# Designing an antibody against GpW, one substitution at a time

The target is GpW, a small protein best known from phage lambda, where it helps join the head to the tail. The sequence used here comes from Gammaproteobacteria and may be one domain of a longer protein.

Target sequence: MAYTLEQYEALKAAIAEGALSVRFADRQVTYRSIDEMIRILRLMESDLGLNANSNGGRRFASFSKGF

The site spans two helices and the loop after the first. Helix one offers K12, A13, A14, I15, A16 and E17, the loop G18, A19 and L20, and helix two I34, D35, I38, L41, R42 and E45. It is a mostly greasy surface with small residues in the middle and charges around the edge.

The binder is an antibody Fv, with a heavy chain (HC) and a light chain (LC), each numbered sequentially from its first residue. Each mutant below is built on the best design so far and compared with it. The structures and binding effects described here are all computed, and none has been measured in a laboratory.

Starting binder: VH: QVQLQESGPGLVKPSETLSLTCTVSGGSIENYFWSWVRQPPGKGLEWIGYIIYEEFREYNPSLKSRLTISVDMSKSQFSLTLSSATAADTAVYYCARSVFEKIPGSIDYWGQGTLVTVSS VL: DIVMTQSPLSLPVTPGEPASISCRSSQSLLNSGGNNNLAWYLQKPGQSPQLLIYLVSNRASGVPDRFSGSGSGTDFTLKISRVEAEDVGVYYCMQKSPYSSTFGQGTRLEIK

Computed backbone of the complex, before any changes:
Amino acid sequence: MAYTLEQYEALKAAIAEGALSVRFADRQVTYRSIDEMIRILRLMESDLGLNANSNGGRRFASFSKGF
Amino acid sequence: QVQLQESGPGLVKPSETLSLTCTVSGGSIENYFWSWVRQPPGKGLEWIGYIIYEEFREYNPSLKSRLTISVDMSKSQFSLTLSSATAADTAVYYCARSVFEKIPGSIDYWGQGTLVTVSS
Amino acid sequence: DIVMTQSPLSLPVTPGEPASISCRSSQSLLNSGGNNNLAWYLQKPGQSPQLLIYLVSNRASGVPDRFSGSGSGTDFTLKISRVEAEDVGVYYCMQKSPYSSTFGQGTRLEIK
Repeated sequence: MAYTLEQYEALKAAIAEGALSVRFADRQVTYRSIDEMIRILRLMESDLGLNANSNGGRRFASFSKGF
Repeated sequence: QVQLQESGPGLVKPSETLSLTCTVSGGSIENYFWSWVRQPPGKGLEWIGYIIYEEFREYNPSLKSRLTISVDMSKSQFSLTLSSATAADTAVYYCARSVFEKIPGSIDYWGQGTLVTVSS
Repeated sequence: DIVMTQSPLSLPVTPGEPASISCRSSQSLLNSGGNNNLAWYLQKPGQSPQLLIYLVSNRASGVPDRFSGSGSGTDFTLKISRVEAEDVGVYYCMQKSPYSSTFGQGTRLEIK
């Protein structure tokens, strides 16, 4: 898998806290918007096999792996 | 200037579903938390939950089993439903906006509030 | 779930005198970004709440400098250096953790 559960939980927590910056184990990433953060979060869910638990929302066709 | 306005029935019968809509005007529906907070008459504030876009929600654990928050991005509206209403759900209901970054997670705009009475 | 406990719950004050309101959390509010996400709101009689202080100590736009916030971890304080008649209302602290928010019970500030 390209993403870890720790990275997913860190991004999810930052969204919930209203922050645009996330500290991952090896770096800090600052996003341009909450929309970008949610898009990346959905990519992480797809990569980690978590999509099946979604309530159905915005989906992106994932063609790249990024933070 | 952003404005938030609650609407919905002011009277709900016990066991029925409490439903409210918040209409957002004068600003974007995108890139914010959209929250509900309630206040029983003469009592303190209680956070209900929020939604960001159609995909990211968090609910007060004590209400979670009865609660749905949703958003209609095209109408700039978000809504609250609380099933199986009881007298304990009688309160003034506020819709609210929270921002990212500058004042992260803090509510910067509140609606005027609407009283919902659950009449037994 | 994080419980926020305010004291006092009732605070009668003589105009011109200072006031202090305590807020304690059942868990540390220090988040992963190194911040304590603690805010203070005022609800004046008959009005919706309004933001006074965010991130412990930052005044919201238009809030007079007689209001100040301090604290860290589990202990937080709102101070009013000189209470004015317009300060009457109920003061709430609020925490925002990942996935939940909780308010304190409120402190009713009244003029003696």

## HC Y50V + HC Y53L

The predicted outcome of HC Y50V + HC Y53L is a loss of binding to the target. Both substitutions sit in CDR-H2 and replace a tyrosine with a smaller aliphatic residue, giving up an aromatic ring and a hydroxyl. Neither the starting design nor this mutant has a dependable modelled pose, so contacts cannot explain the result. The starting design remains the one to beat.

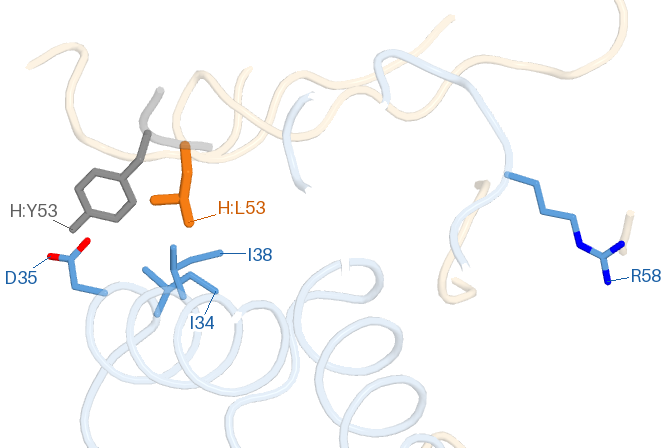
Close-up of HC Y53L near target residues I34, D35, I38 and R58, with the old side chain in gray, the new one in orange and the target in blue. Each close-up shows one of several predicted models, with close polar atoms joined by dashes; only those that persist from model to model count as bonds in the text.

## HC F33M

HC F33M on the target: probable improvement, by prediction. Position 33 is in CDR-H1. The phenylalanine has no reliable placement to compare with, but the methionine lies lightly against the target's I15, A16, E17 and G18. A slim, flexible, greasy side chain plausibly suits this stretch of small residues. M33 is carried forward.

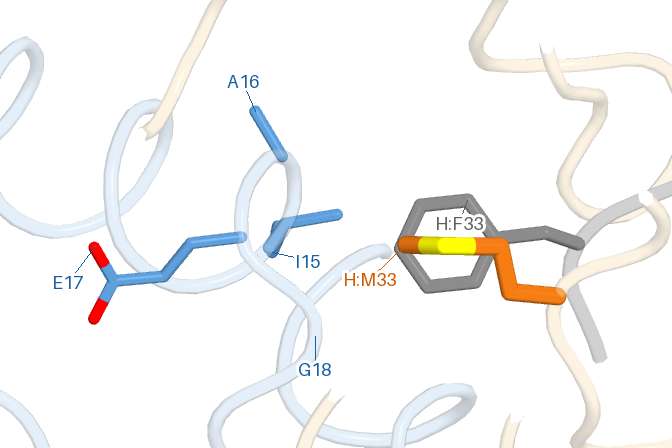
Close-up of HC F33M beside target residues I15, A16, E17 and G18.

## HC E101G

Against the target, HC E101G is predicted to make for a better binder. In CDR-H3, E101 rests against the target's L20, an awkward partner for a charged side chain. Glycine removes that side chain, and the backbone at 101 now hydrogen-bonds with the backbone of the target's G18. The neighboring HC P104 also comes to rest on G18. The likely benefit is a polar backbone contact in place of a mismatched one. G101 joins the best design.

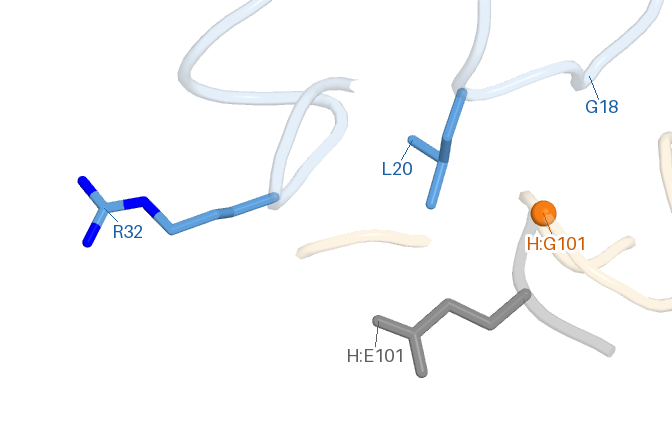
Close-up of HC E101G with target residues G18, L20 and R32.

## HC E55Y + HC P104R

Carrying HC E55Y + HC P104R, the complex with the target is predicted to be more stable than the running best. In CDR-H2, E55 has a salt bridge and a backbone hydrogen bond to the target's R42, and also touches I38. Y55 gives these polar links up, lies across I38, L41 and R42, and hydrogen-bonds to E45. In CDR-H3, contact at 104 moves from G18 to A19. HC N31 gains a hydrogen bond to the backbone of D35, while HC I52 leaves I34.

A tyrosine can serve greasy and polar neighbors together, which may help here, but the two substitutions cannot be credited separately. Both are kept.

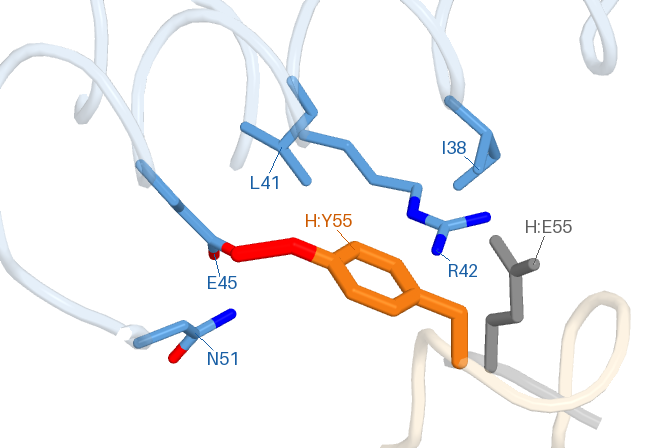
Close-up of HC E55Y with target residues I38, L41, R42, E45 and N51.

## HC M33F

The predicted outcome of HC M33F is a loss of binding to the target. This puts back the original CDR-H1 residue. M33 lightly touches the target's I15, A16 and G18, whereas F33 sits more firmly on A16 and G18 but leaves I15. The contacts alone don't explain the loss, though a rigid ring may fit less well than methionine. M33 stays.

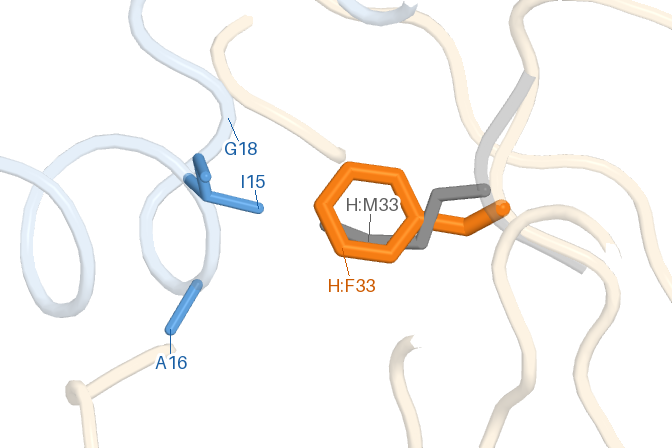
Close-up of HC M33F beside target residues I15, A16 and G18.

## HC M33F + HC Y55E

HC M33F + HC Y55E on the target: probable impairment, and a large one by prediction. F33 makes the same contacts as in the previous mutant. At 55, glutamate loses L41 and the hydrogen bond to E45. It gains a salt bridge with the target's R59 and a backbone hydrogen bond to R42, and still touches I38.

The predicted loss is larger than for M33F alone, which suggests that Y55E adds harm of its own. The new charge pairing apparently doesn't make up for the lost tyrosine. Neither substitution is kept.

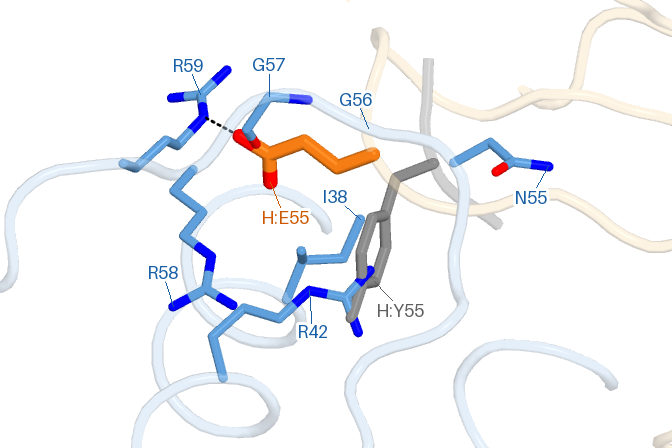
Close-up of HC Y55E with target residues I38, R42, N55, G56, G57, R58 and R59.

## HC Y50L + HC F100Y

Against the target, HC Y50L + HC F100Y is predicted to make for a far worse binder. Y50 only grazes the target's A16, and L50 has no lasting contact. In CDR-H3, Y100 keeps F100's neighbors I15, G18, L20 and I34 and adds a hydrogen bond to the backbone of I15.

That local gain comes with a shifted pose, in which HC F56 leaves L41. The loss of this greasy contact may contribute, but the pair leaves the cause open. Y50 and F100 remain.

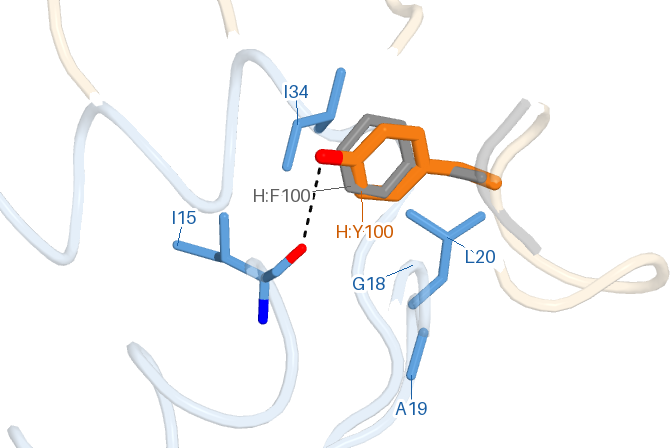
Close-up of HC F100Y among target residues I15, G18, A19, L20 and I34.

## HC Y55F + LC N37R

Carrying HC Y55F + LC N37R, the complex with the target is predicted to be far less stable than the running best. Y55 lies on the target's I38, L41 and R42 and hydrogen-bonds to E45, a bond phenylalanine cannot make. In CDR-L1, N37 hydrogen-bonds to the backbone of E17. The mutant has no trustworthy pose, so what replaces these contacts is unknown, as is each substitution's share. The best design is unchanged.

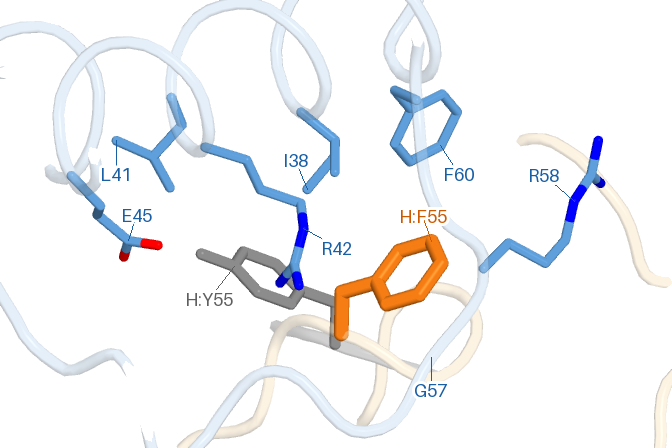
Close-up of HC Y55F with target residues I38, L41, R42, E45, G57, R58 and F60.

## HC N31T + LC P98L

The predicted outcome of HC N31T + LC P98L is a loss of binding to the target. In CDR-H1, N31 rests on the target's I34 and hydrogen-bonds to the backbone of D35; T31 keeps only a faint touch on I34. In CDR-L3, L98 reaches K12 and A16 as well as P98's partner, A13. The added greasy contact evidently doesn't rescue the pair, and the weaker hold at 31 may be part of the reason. N31 and P98 stay.

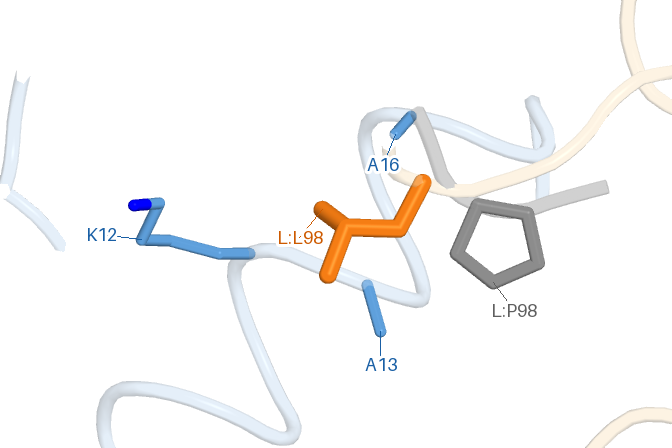
Close-up of LC P98L beside target residues K12, A13 and A16.

## HC N31D + HC R104K

HC N31D + HC R104K on the target: probable impairment, by prediction. D31 still rests on I34 but loses the hydrogen bond to the backbone of D35. K104 keeps the contact with A19 and the positive charge. The change at 31 is the more visible one, and a second acid near the target's D35 could be unfavorable, though the pair doesn't prove it. Neither substitution is adopted.

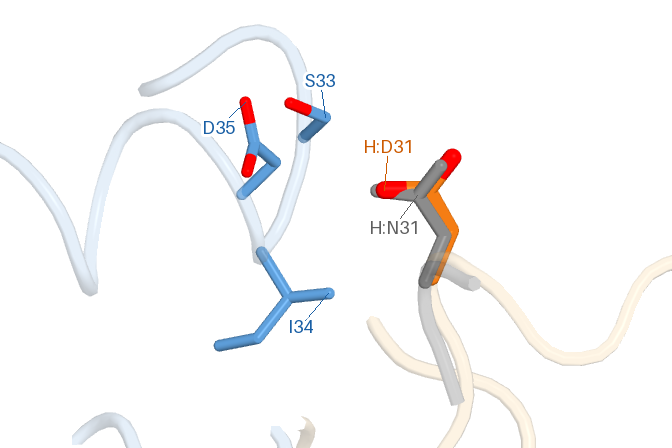
Close-up of HC N31D near target residues S33, I34 and D35.

## HC N31D + HC Y53F

Against the target, HC N31D + HC Y53F is predicted to make for a worse binder. D31 again loses its hydrogen bond to D35's backbone. F53 keeps Y53's contact with D35 and adds I34, so the extra greasy contact doesn't offset the loss. The same clash of acids at 31 may be at work, but the missing tyrosine hydroxyl could matter too. The best design keeps N31 and Y53.

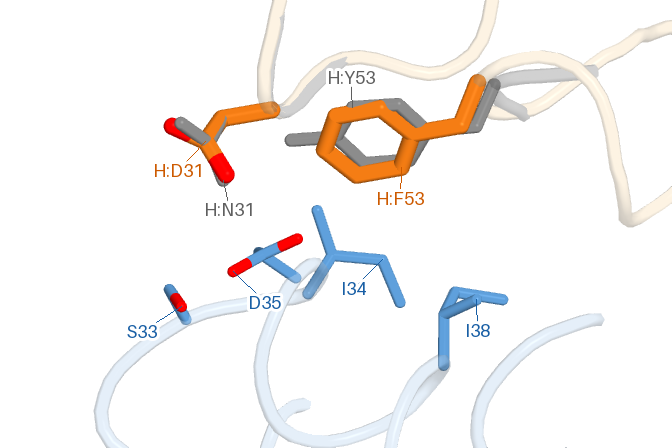
Close-up of HC Y53F and HC N31D near target residues S33, I34, D35 and I38.

## HC Y50N + HC G101N

Carrying HC Y50N + HC G101N, the complex with the target is predicted to be far less stable than the running best. N50 loses Y50's faint contact with A16. At 101, the backbone hydrogen bond with the target's G18 gives way to a light touch on G18 and L20. HC I52 gains I34 and HC E58 gains A16, without rescuing the mutant. Losing the backbone bond is a plausible cost, but the two changes are not separated. Y50 and G101 stay.

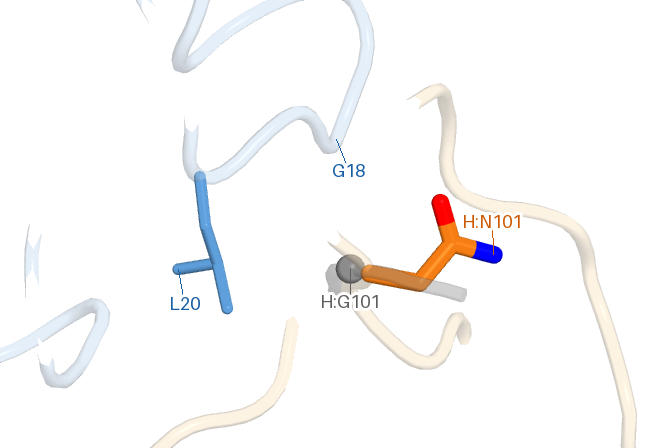
Close-up of HC G101N with target residues G18 and L20.

## HC F56G

The predicted outcome of HC F56G is a large loss of binding to the target. In CDR-H2, F56 covers the target's K12, I15, A16, I38 and L41, bridging both helices. Glycine has no side chain to do this, and the modelled pose ends up elsewhere, with G56 lightly touching F60, A61 and F63. HC Y53 loses D35 and LC N31 loses E17. As the only substitution, it points clearly to the lost greasy ring. F56 stays.

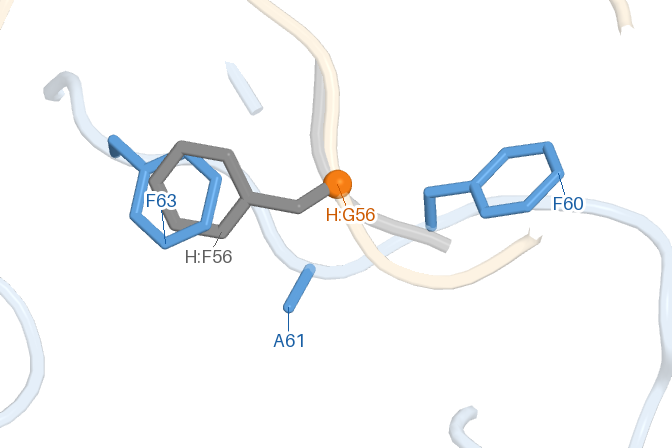
Close-up of HC F56G, with the old binder laid onto the new pose, near target residues F60, A61 and F63.

## HC Y53N

HC Y53N on the target: probable impairment, by prediction. Y53 rests against the target's D35, while the smaller N53 makes only slight contact with I34 and D35. Being a single substitution, it suggests that asparagine is too short to replace the tyrosine's broad ring. Y53 is retained.

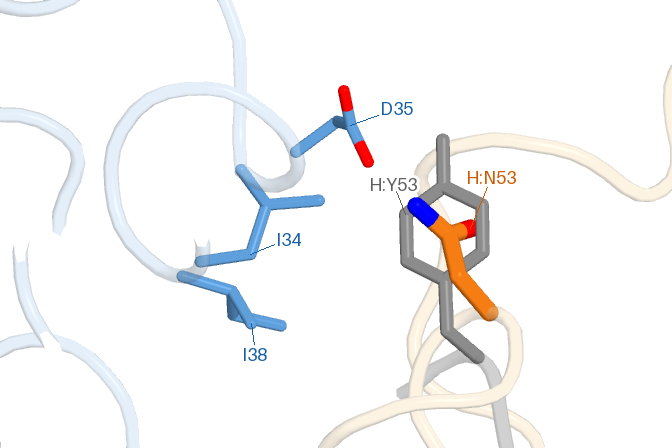
Close-up of HC Y53N near target residues I34, D35 and I38.

## HC Y55W + LC K96L

Against the target, HC Y55W + LC K96L is predicted to make for a far worse binder. Y55 has its greasy contacts and its hydrogen bond to E45, and in CDR-L3 K96 lies against E17, an oppositely charged partner. Leucine gives up that charge, and tryptophan is bulkier than tyrosine. Either could hurt, but the mutant has no reliable pose to settle it. Y55 and K96 remain.

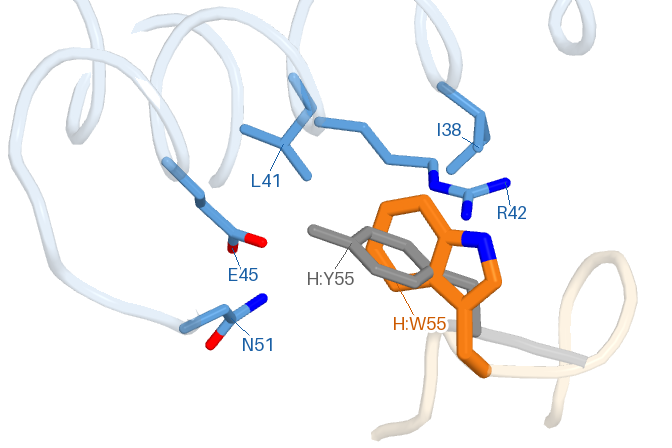
Close-up of HC Y55W, with the mutant laid onto the earlier design's pose, near target residues I38, L41, R42, E45 and N51.

## HC F100W + LC P98K

Carrying HC F100W + LC P98K, the complex with the target is predicted to be more stable than the running best. W100 keeps I15, G18, L20 and I34, adds A19, and hydrogen-bonds to the backbone of I15. K98 keeps A13 and reaches E17, whose charge is opposite.

HC N31 loses its hydrogen bond to D35's backbone and HC F56 leaves A16, so neither contact is indispensable. The wider aromatic surface and the charge match may both help, in unknown shares. Both substitutions are carried forward.

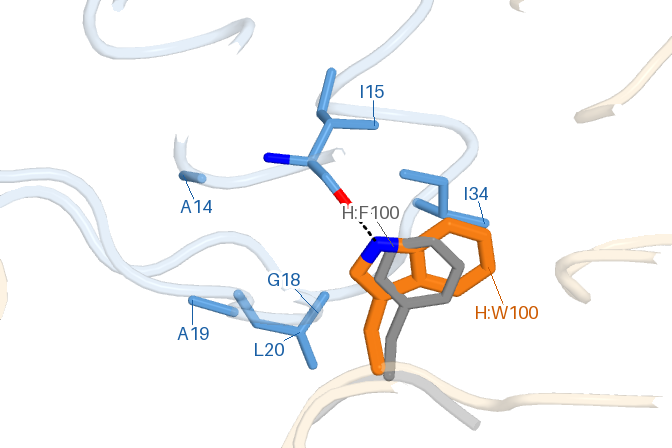
Close-up of HC F100W among target residues A14, I15, G18, A19, L20 and I34.

## HC E30H + HC Y53N

The predicted outcome of HC E30H + HC Y53N is a loss of binding to the target. Neither E30 nor H30 has a lasting contact. N53 again swaps Y53's contact with D35 for a slight one, here with D35 and I38. The result agrees with Y53N alone, so the smaller side chain at 53 is a likely contributor. The best design is unchanged.

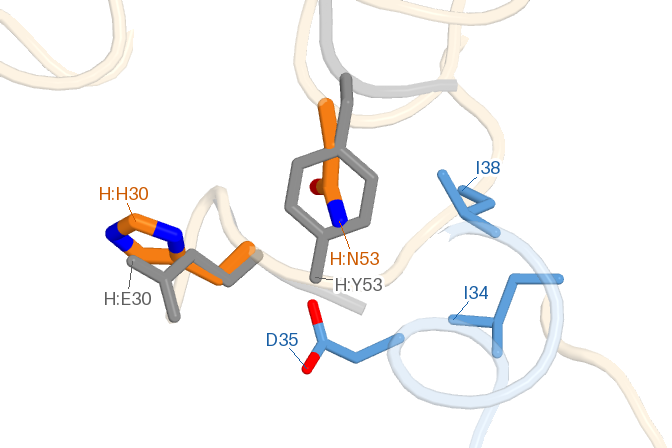
Close-up of HC Y53N and HC E30H near target residues I34, D35 and I38.

## The best design overall

The overall best carries HC F33M, E55Y, F100W, E101G and P104R, with LC P98K. It is predicted to bind far better than the starting design, though its modelled interface is only moderately confident.

Final binder: VH: QVQLQESGPGLVKPSETLSLTCTVSGGSIENYMWSWVRQPPGKGLEWIGYIIYEYFREYNPSLKSRLTISVDMSKSQFSLTLSSATAADTAVYYCARSVWGKIRGSIDYWGQGTLVTVSS VL: DIVMTQSPLSLPVTPGEPASISCRSSQSLLNSGGNNNLAWYLQKPGQSPQLLIYLVSNRASGVPDRFSGSGSGTDFTLKISRVEAEDVGVYYCMQKSKYSSTFGQGTRLEIK

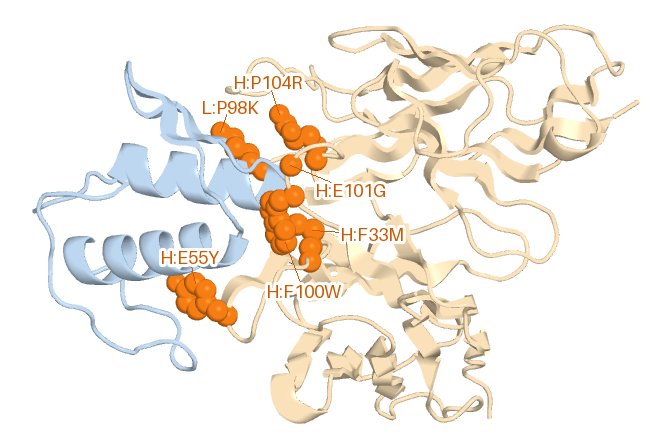
The whole final complex, with the target in pale blue, the binder in pale orange and the side chains that differ from the start as orange spheres.

## What this target wants from a binder

The predictions favor a greasy, largely aromatic core with polar groups at its edge. HC F56 is the clearest anchor, on K12, I15 and L41, and should not be cut back to glycine. HC 100 favors a broad aromatic that lies along I15 to L20 and reaches I34. Tryptophan does best, although it arrived with LC P98K. Tyrosine makes the same hydrogen bond in a losing pair, so that bond alone is no guarantee.

HC 55 favors tyrosine, which meets I38 and R42 while hydrogen-bonding to E45. Glutamate, phenylalanine and tryptophan all look worse, but always alongside another change. HC 53 also favors tyrosine, and asparagine is the best-supported thing to avoid.

Near the small residues of the first helix and its loop, less bulk can help: methionine beats phenylalanine at HC 33 in both directions, and glycine beats glutamate at HC 101, where the backbone can bond with G18. At HC 31, asparagine is the safer choice, with aspartate and threonine appearing only in losing pairs.

On the light chain, E17 appears to welcome N37 and a lysine at 98, though no single substitution tests either. Above all, the predictions warn against trading a well-placed aromatic for a small side chain, or assuming that one new contact will pay for a lost one.